# Minibinder variants against a Lactobacillaceae nucleotidyltransferase family protein

An arginine on a target helix lies against the binder's acidic loop, at a site that also offers carboxylates and aromatic rings. The target is a nucleotidyltransferase family protein from Lactobacillaceae, and its partner is a 65-residue minibinder. All structures and outcomes here are computed, not measured.

Target sequence: MKEKSASEKIVKDIVQANQDLMCILKIIKNLELRQGTLTAGSIRNTVWQVLSNQGVALQTDIDLVFFDPLKSQEYDTLLERQLCKNHPEYNWQVKNEVYMHNYDFNDQAPFTSVTDAIAHFVETPTCIGAYLNQEENIALIAPYGTDDLVKFICRPVPTFMVDQAHISIFKNRVQRKNWLTRYPQLKVLL

Starting binder: SLQEKYGRDDGRTLEEKMIDLLKNYAHEGDFDDNELFEIFNLKDEESKEEFKELRRKYRYKFRFF

The predicted pose of the binder on its target:
């Protein structure tokens, strides 16, 4: 598989070297979900912790996403309970992205895929997903690339730049997560 | 602070507090469980499990879980 950038290799190498993330990716692959993907904070935080020479620990939820219009919302709850029972070391959150649009603003079209949903997270370093392909190699989903993540650049995604309400959500999130204190090299760019 | 607003025993149930937070602060961005445990002052495993079931109940009503 041809890598698209040096930053993609950095992210893949960090994930490959992390025993918890690799265990999680194998669990996800074995569920055989349509577009099953580990996403968001666990990958972002691990990359930032490694590149900051900090101790690496899973300190966030484990966000498992998939995209299956044939599954009910109740299916997610049952799967999440099963994962928490069978793998209680991880705080699983399971989300079928079919149902994860427009709850706050009511102006966004339904997502068409996991990639589409990841592109609508709040900030670019969070717009990252990983799964194991058929060869059991790490594949990344990065609709805005991986450069911002590895270079410690925190930008709102385009949908969070559309008005002041969205920009305020982004700014409040950065402050609440305390990222500038935890990662002093982080630059917030609008 | 959100902990000052939601972390005290003021007669509301955990579910009432969570609904109030979601109605008034969902626009503040996503909250992970550890943040919510601090906001609601949840210290024991029984109260944390009650919270997780409530989160599952409301997962698709508010974007920011």
């Amino acid at each position: 598989m041809k890598e698209k950038s040096a930053s993609e290799k950095i992210v893949k190498d960090i994930v490959q070297a992390n025993q918890d993330l690799m265990c999680i990716l194998k669990i996800i692959k074995n569920l055989e979900l349509r577009q099953g993907t580990l996403t968001a904070g666990s990958i972002r935080n691990t990359v930032w912790q490694v590149l900051s020479n900090q101790g690496v620990a899973l300190q966030t939820d484990i966000d498992l996403v998939f995209f299956d219009p044939l599954k009910s919302q109740e299916y997610d709850t049952l799967l999440e309970r099963q994962l928490c029972k069978n793998h209680p070391e991880y705080n699983w959150q399971v989300k079928n992205e079919v149902y994860m649009h427009n709850y706050d603003f009511n102006d966004q079209a339904p997502f068409t895929s996991v990639t589409d949903a990841i592109a609508h997270f709040v900030e670019t370093p969070t717009c990252i997903g990983a799964y194991l392909n058929q060869e059991e190699n790490i594949a990344l989903i990065a609709p805005y690339g991986t450069d911002d993540l590895v270079k410690f650049i925190c930008r709102p995604v385009p949908t969070f730049m559309v008005d002041q309400a969205h920009i305020s959500i982004f700014k409040n999130r950065v402050q609440r997560k305390n990222w500038l204190t935890r990662y002093p090299q982080l630059k917030v760019l609008l | 602070s959100l902990q000052e607003k939601y972390g005290r025993d003021d007669g509301r149930t955990l579910e009432e507090k969570m609904i109030d937070l979601l109605k008034n602060y969902a626009h503040e961005g996503d909250f992970d469980d550890n943040e919510l445990f601090e906001i609601f002052n949840l210290k024991d495993e029984e109260s944390k499990e009650e919270f997780k079931e409530l989160r599952r109940k409301y997962r698709y009503k508010f974007r920011f879980f």

## Mutant 1: F31A and D32P

Together, F31A and D32P lower predicted affinity relative to the start. Binder Phe31 originally rests on target Arg176, and binder Asp32 pairs with target Lys177. The replacements remove the ring and the charge, but the mutant cannot be placed reliably, so its contacts are unknown.

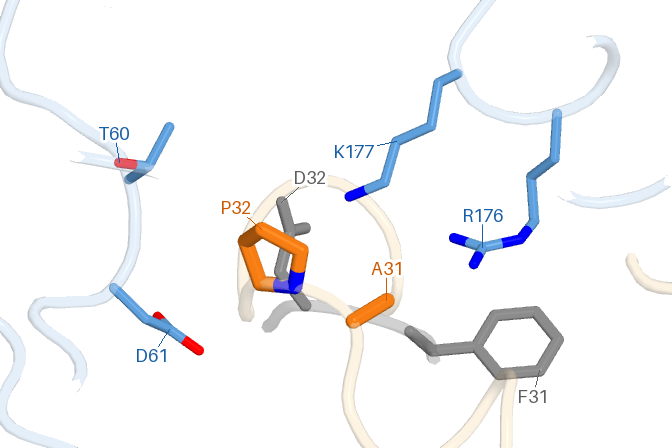
F31A and D32P, with old side chains gray, new ones orange, and target Thr60, Asp61, Arg176 and Lys177 blue. In every panel, a dashed line is a polar contact in that particular model; the text follows the consensus of the predictions, so the two can differ.

## Mutant 2: D33Q and R63P

In predicted binding, D33Q with R63P is a large improvement over the start. Binder Gln33 keeps the hydrogen bonds to target Asp61 and Asn91 while removing a negative charge beside Asp61. Binder Pro63 stays against target Tyr103 but loses arginine's hydrogen bond to the His120 backbone. Relief of repulsion is a plausible cause, though neither replacement is tested alone. Both carry forward.

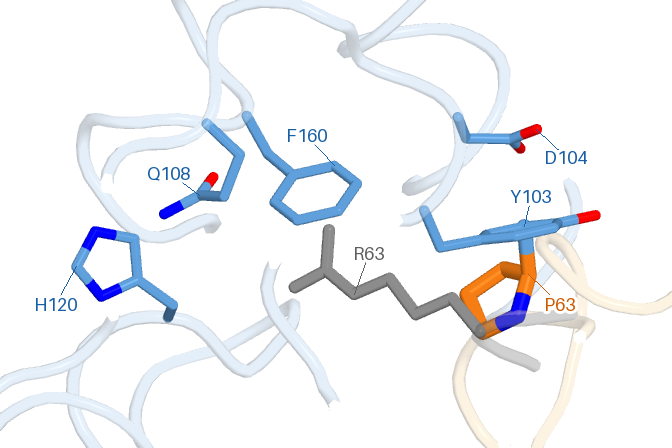
R63P beside target Tyr103, Asp104 and His120.

## Mutant 3: E28K and P63Y

With E28K and P63Y, the complex is expected to form about as readily as with the best design so far. Binder Lys28 trades glutamate's contacts with target Asn172 and Arg176 for packing on Ile169. Binder Tyr63 leaves target Tyr103 and only grazes Met100. Neither is kept.

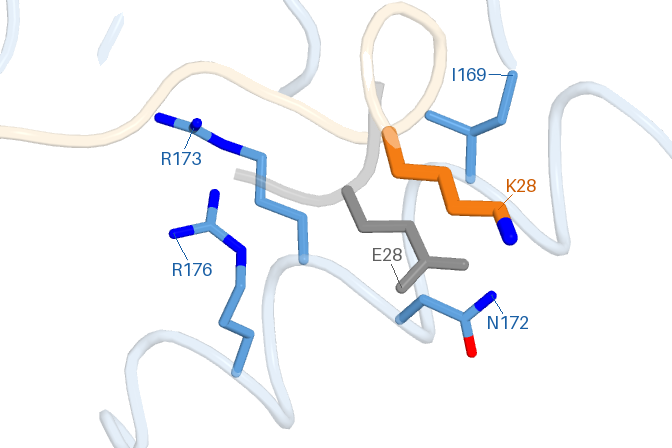
E28K beside target Ile169, Asn172 and Arg176.

## Mutant 4: D30Y

D30Y leaves predicted affinity about unchanged. Binder Asp30 pairs with target Arg173 but sits near the like charge of Asp63. Tyrosine gives up both and leans on target Phe121, so gains and losses may cancel.

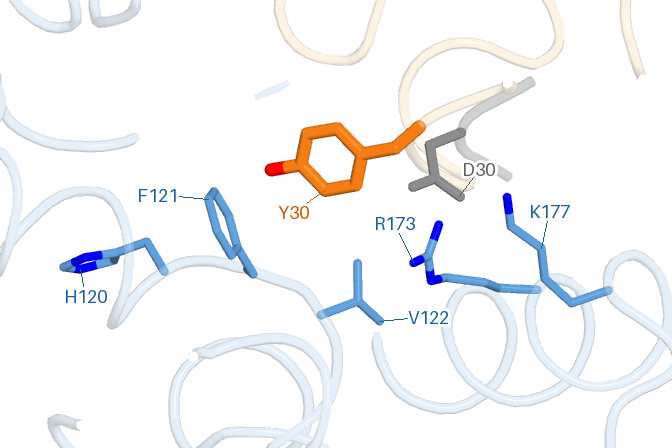
D30Y beside target Phe121, Arg173 and Lys177.

## Mutant 5: R56M

For modelled binding, R56M is a step backward. Methionine still covers target Thr77, Glu80 and Arg81, but cannot form the salt bridge from binder Arg56 to Glu80. That bridge appears to outweigh the cost of a positive charge near Arg81.

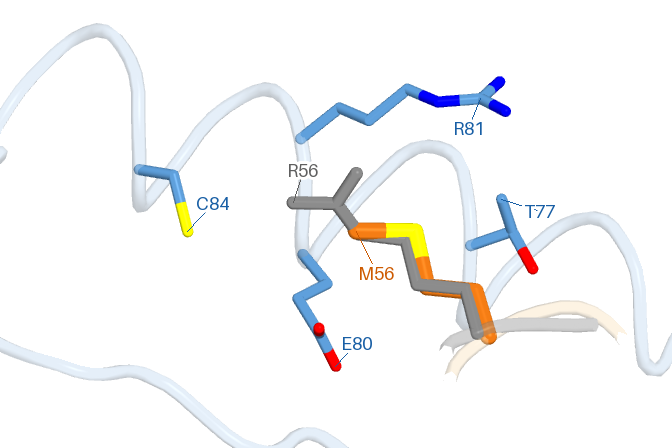
R56M beside target Thr77, Glu80 and Arg81.

## Mutant 6: G29I

With G29I, the complex is predicted to form about as readily. Binder Gly29 only brushes target Arg173 and Arg176, and isoleucine scarcely reaches Arg173. Neighbouring binder residues lose contacts with Arg176 at no evident net cost.

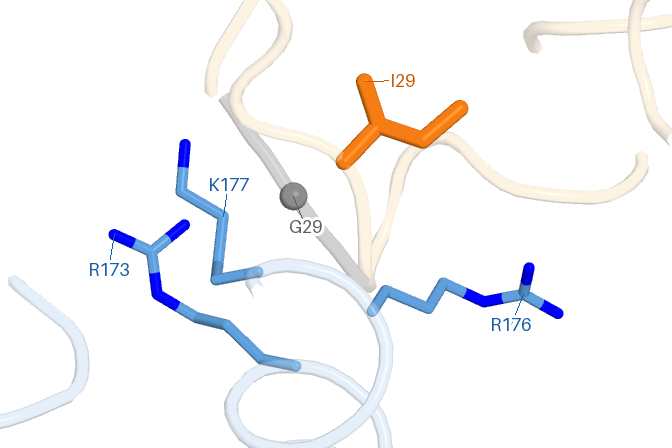
G29I beside target Arg173, Arg176 and Lys177.

## Mutant 7: H27F

H27F keeps computed affinity roughly level. Like binder His27, phenylalanine lies against target Phe105 and Ile169, and it also reaches Phe160. The added packing may be offset by a lost backbone hydrogen bond from binder Glu28 to target Arg176.

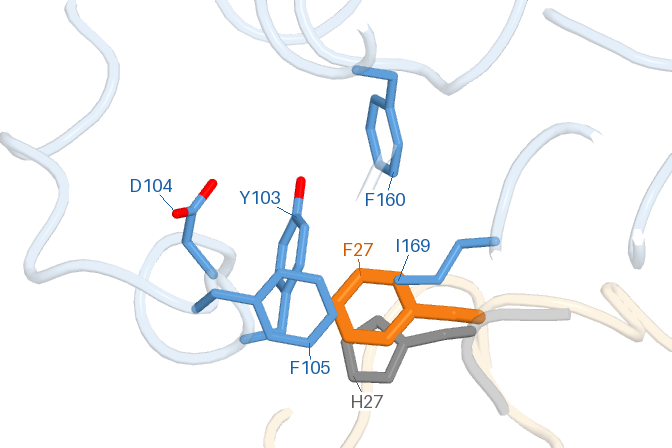
H27F beside target Phe105, Phe160 and Ile169.

## Mutant 8: Y25F and R55E

In predicted binding, Y25F with R55E is a large step backward. Binder position 25 makes no lasting target contact with either ring. Binder Arg55 pairs with target Asp61 and hydrogen-bonds to Gln93, whereas glutamate loses both and sits near target Glu80. Charge reversal is the likelier cause, although it is not isolated.

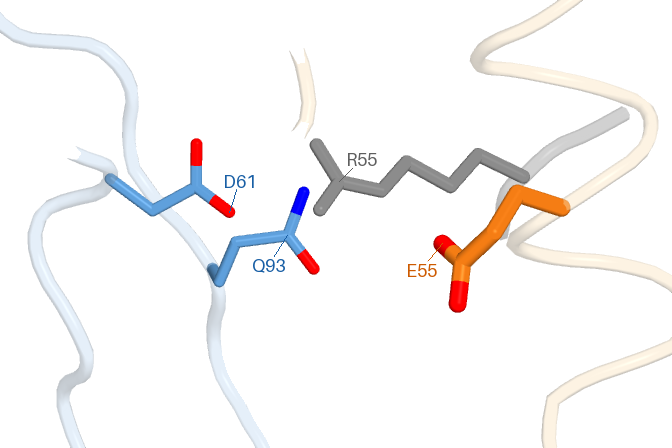
R55E beside target Asp61 and Gln93.

## Mutant 9: E28I

A binder carrying E28I is expected to form its complex about as readily. Binder Glu28 makes a salt bridge and a backbone hydrogen bond to target Arg176, while isoleucine merely skims that helix. Those polar contacts therefore seem dispensable.

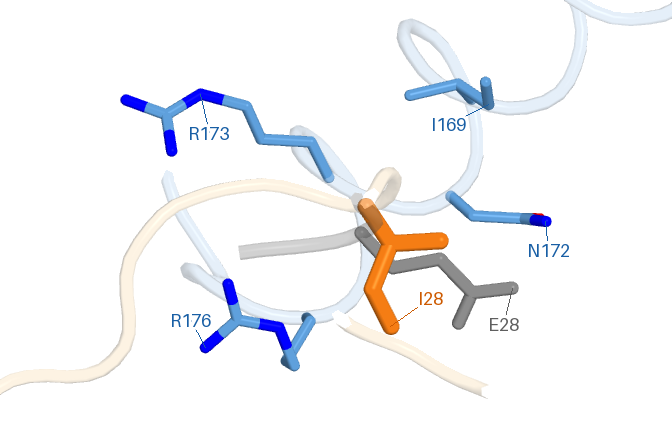
E28I beside target Ile169, Asn172, Arg173 and Arg176.

## Mutant 10: E28Q and R59I

E28Q and R59I together reduce predicted affinity. Binder Gln28 keeps the backbone hydrogen bond to target Arg176 but not the salt bridge. Binder Ile59 lies against target Gln93 and Lys95, without arginine's bridge to Glu80. Since position 28 tolerates isoleucine, the loss at 59 is the more probable cause.

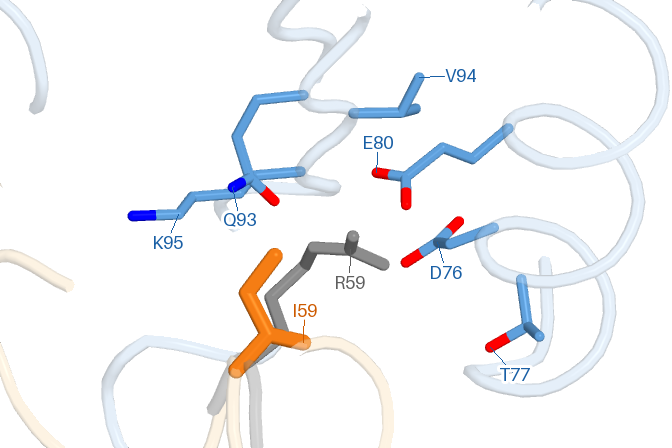
R59I beside target Glu80, Gln93 and Lys95.

## Mutant 11: E53W

For computed binding, E53W falls far behind the best design so far. Binder Glu53 forms a salt bridge from its helix to target Arg81, which tryptophan hardly touches. This position seems to need a complementary charge more than a large surface.

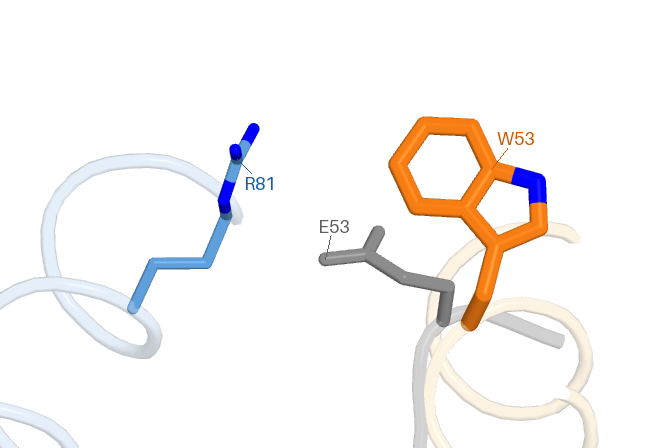
E53W beside target Arg81.

## Mutant 12: G29D

With G29D, the modelled complex forms about as readily. An acid might seem suited to the nearby target arginines, but binder Asp29 makes only glancing contact with Arg173 and forms no salt bridge.

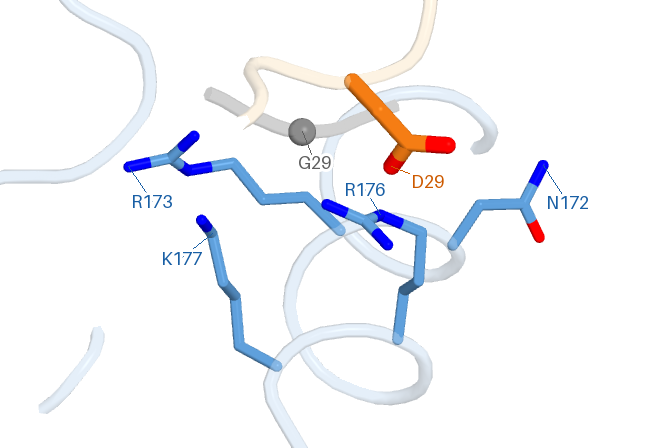
G29D beside target Asn172, Arg173 and Arg176.

## Mutant 13: R56Y and P63I

R56Y with P63I sharply lowers predicted affinity. Binder Tyr56 keeps the packing on the target helix but loses the bridge to Glu80, as methionine does. Binder Ile63 adds target His101 and Asn102 to its Tyr103 contact, while binder Phe64 leaves target Phe160. The missing bridge probably contributes, but the two effects cannot be separated.

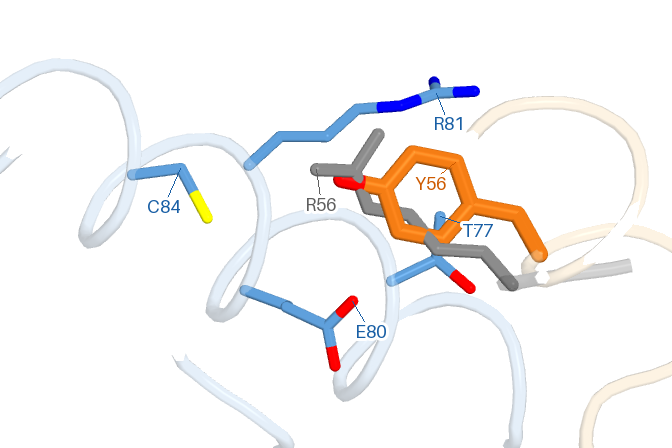
R56Y beside target Thr77, Glu80 and Arg81.

## Mutant 14: F64Y

In predicted binding, F64Y is neither a gain nor a loss. Binder Phe64 rests on target Phe160, whereas tyrosine only brushes Asn102, Val122 and Phe160. Close packing here appears to add little.

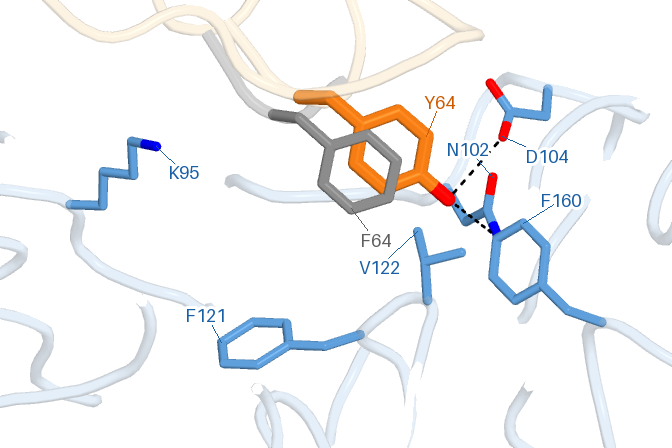
F64Y beside target Asn102, Val122 and Phe160.

## Mutant 15: M18Y

With M18Y, the complex is predicted to form more readily. Neither side chain at this position, in the binder's second helix, holds a target contact. Elsewhere, binder Asp30 switches its salt bridge from target Arg173 to Lys95, and binder Arg59 gains packing on target Asp76. The effect may be indirect, and the contacts do not settle its cause. M18Y carries forward.

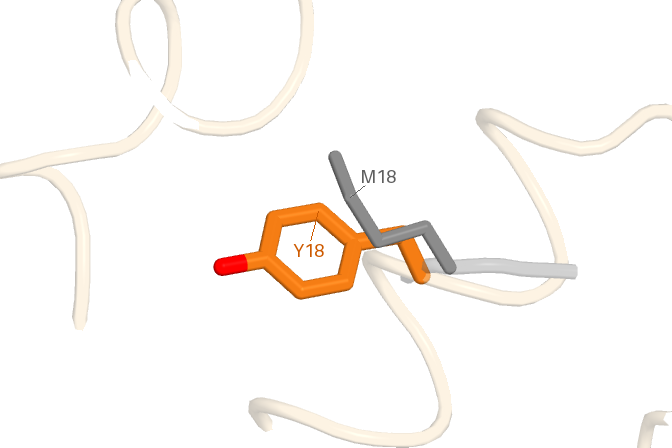
M18Y, with no target residue close enough to draw.

## Mutant 16: Y60W

Y60W greatly lowers predicted affinity relative to the best design so far, which now includes Tyr18. Both rings at binder position 60 nestle among target Gln73, Asp76, Tyr99 and Met100. Only tyrosine hydrogen-bonds to Asp76 and the Asn96 backbone, suggesting that its hydroxyl supplies something a larger ring cannot.

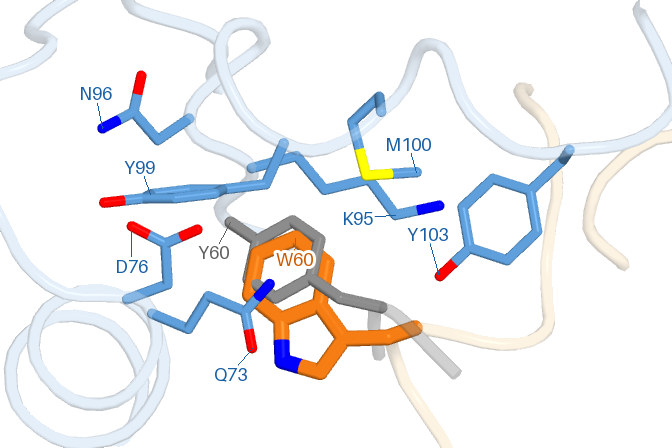
Y60W beside target Asp76, Asn96, Tyr99 and Met100.

## Mutant 17: E28Q and F62I

For modelled binding, E28Q with F62I is a step backward. Binder Gln28 again loses the salt bridge to target Arg176. Binder Phe62 lies against target Tyr103 and Asp104, whereas isoleucine scarcely reaches Tyr103. Lost aromatic packing is a reasonable explanation, though E28Q may contribute.

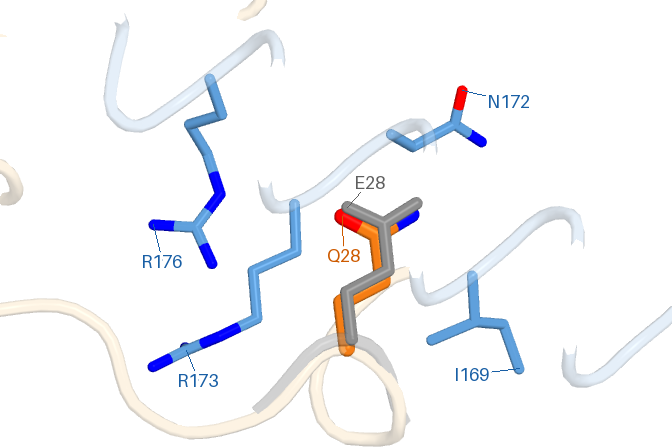
E28Q beside target Ile169, Arg173 and Arg176.

## The best design and what the target wants

The best design overall is mutant 15, which carries M18Y, D33Q and R63P and is predicted to bind far better than the start, with a confidently modelled interface.

Final binder: SLQEKYGRDDGRTLEEKYIDLLKNYAHEGDFDQNELFEIFNLKDEESKEEFKELRRKYRYKFPFF

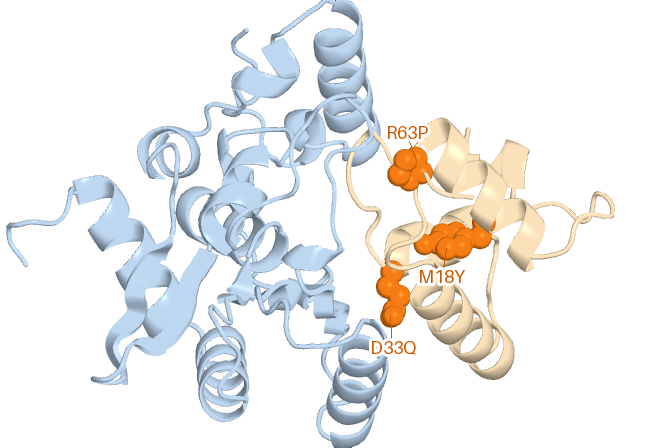
The final complex, with the target pale blue, the binder pale orange and side chains that differ from the start as orange spheres.

The predictions favor matched charges along the binder's last helix and the loop after it: glutamate at 53 for target Arg81, arginine at 55 for target Asp61, and arginines at 56 and 59 for target Glu80. They also favor tyrosine at binder position 60, for packing combined with hydrogen bonds, and probably an aromatic ring at 62 against target Tyr103. The evidence is cleanest at 53, 56 and 60, each replaced alone.

Elsewhere on the binder, they favor Tyr18, neutral Gln33 together with Pro63, and keeping the Phe31 and Asp32 pair. Binder positions 27 to 30 and 64 tolerate the single replacements tried, without gain. The changes to avoid, on these predictions, are trading the salt bridges to target Glu80 and Arg81 for hydrophobic bulk, swapping binder Tyr60 for tryptophan, and probably placing an acid at binder position 33 or 55, near the target's own carboxylates.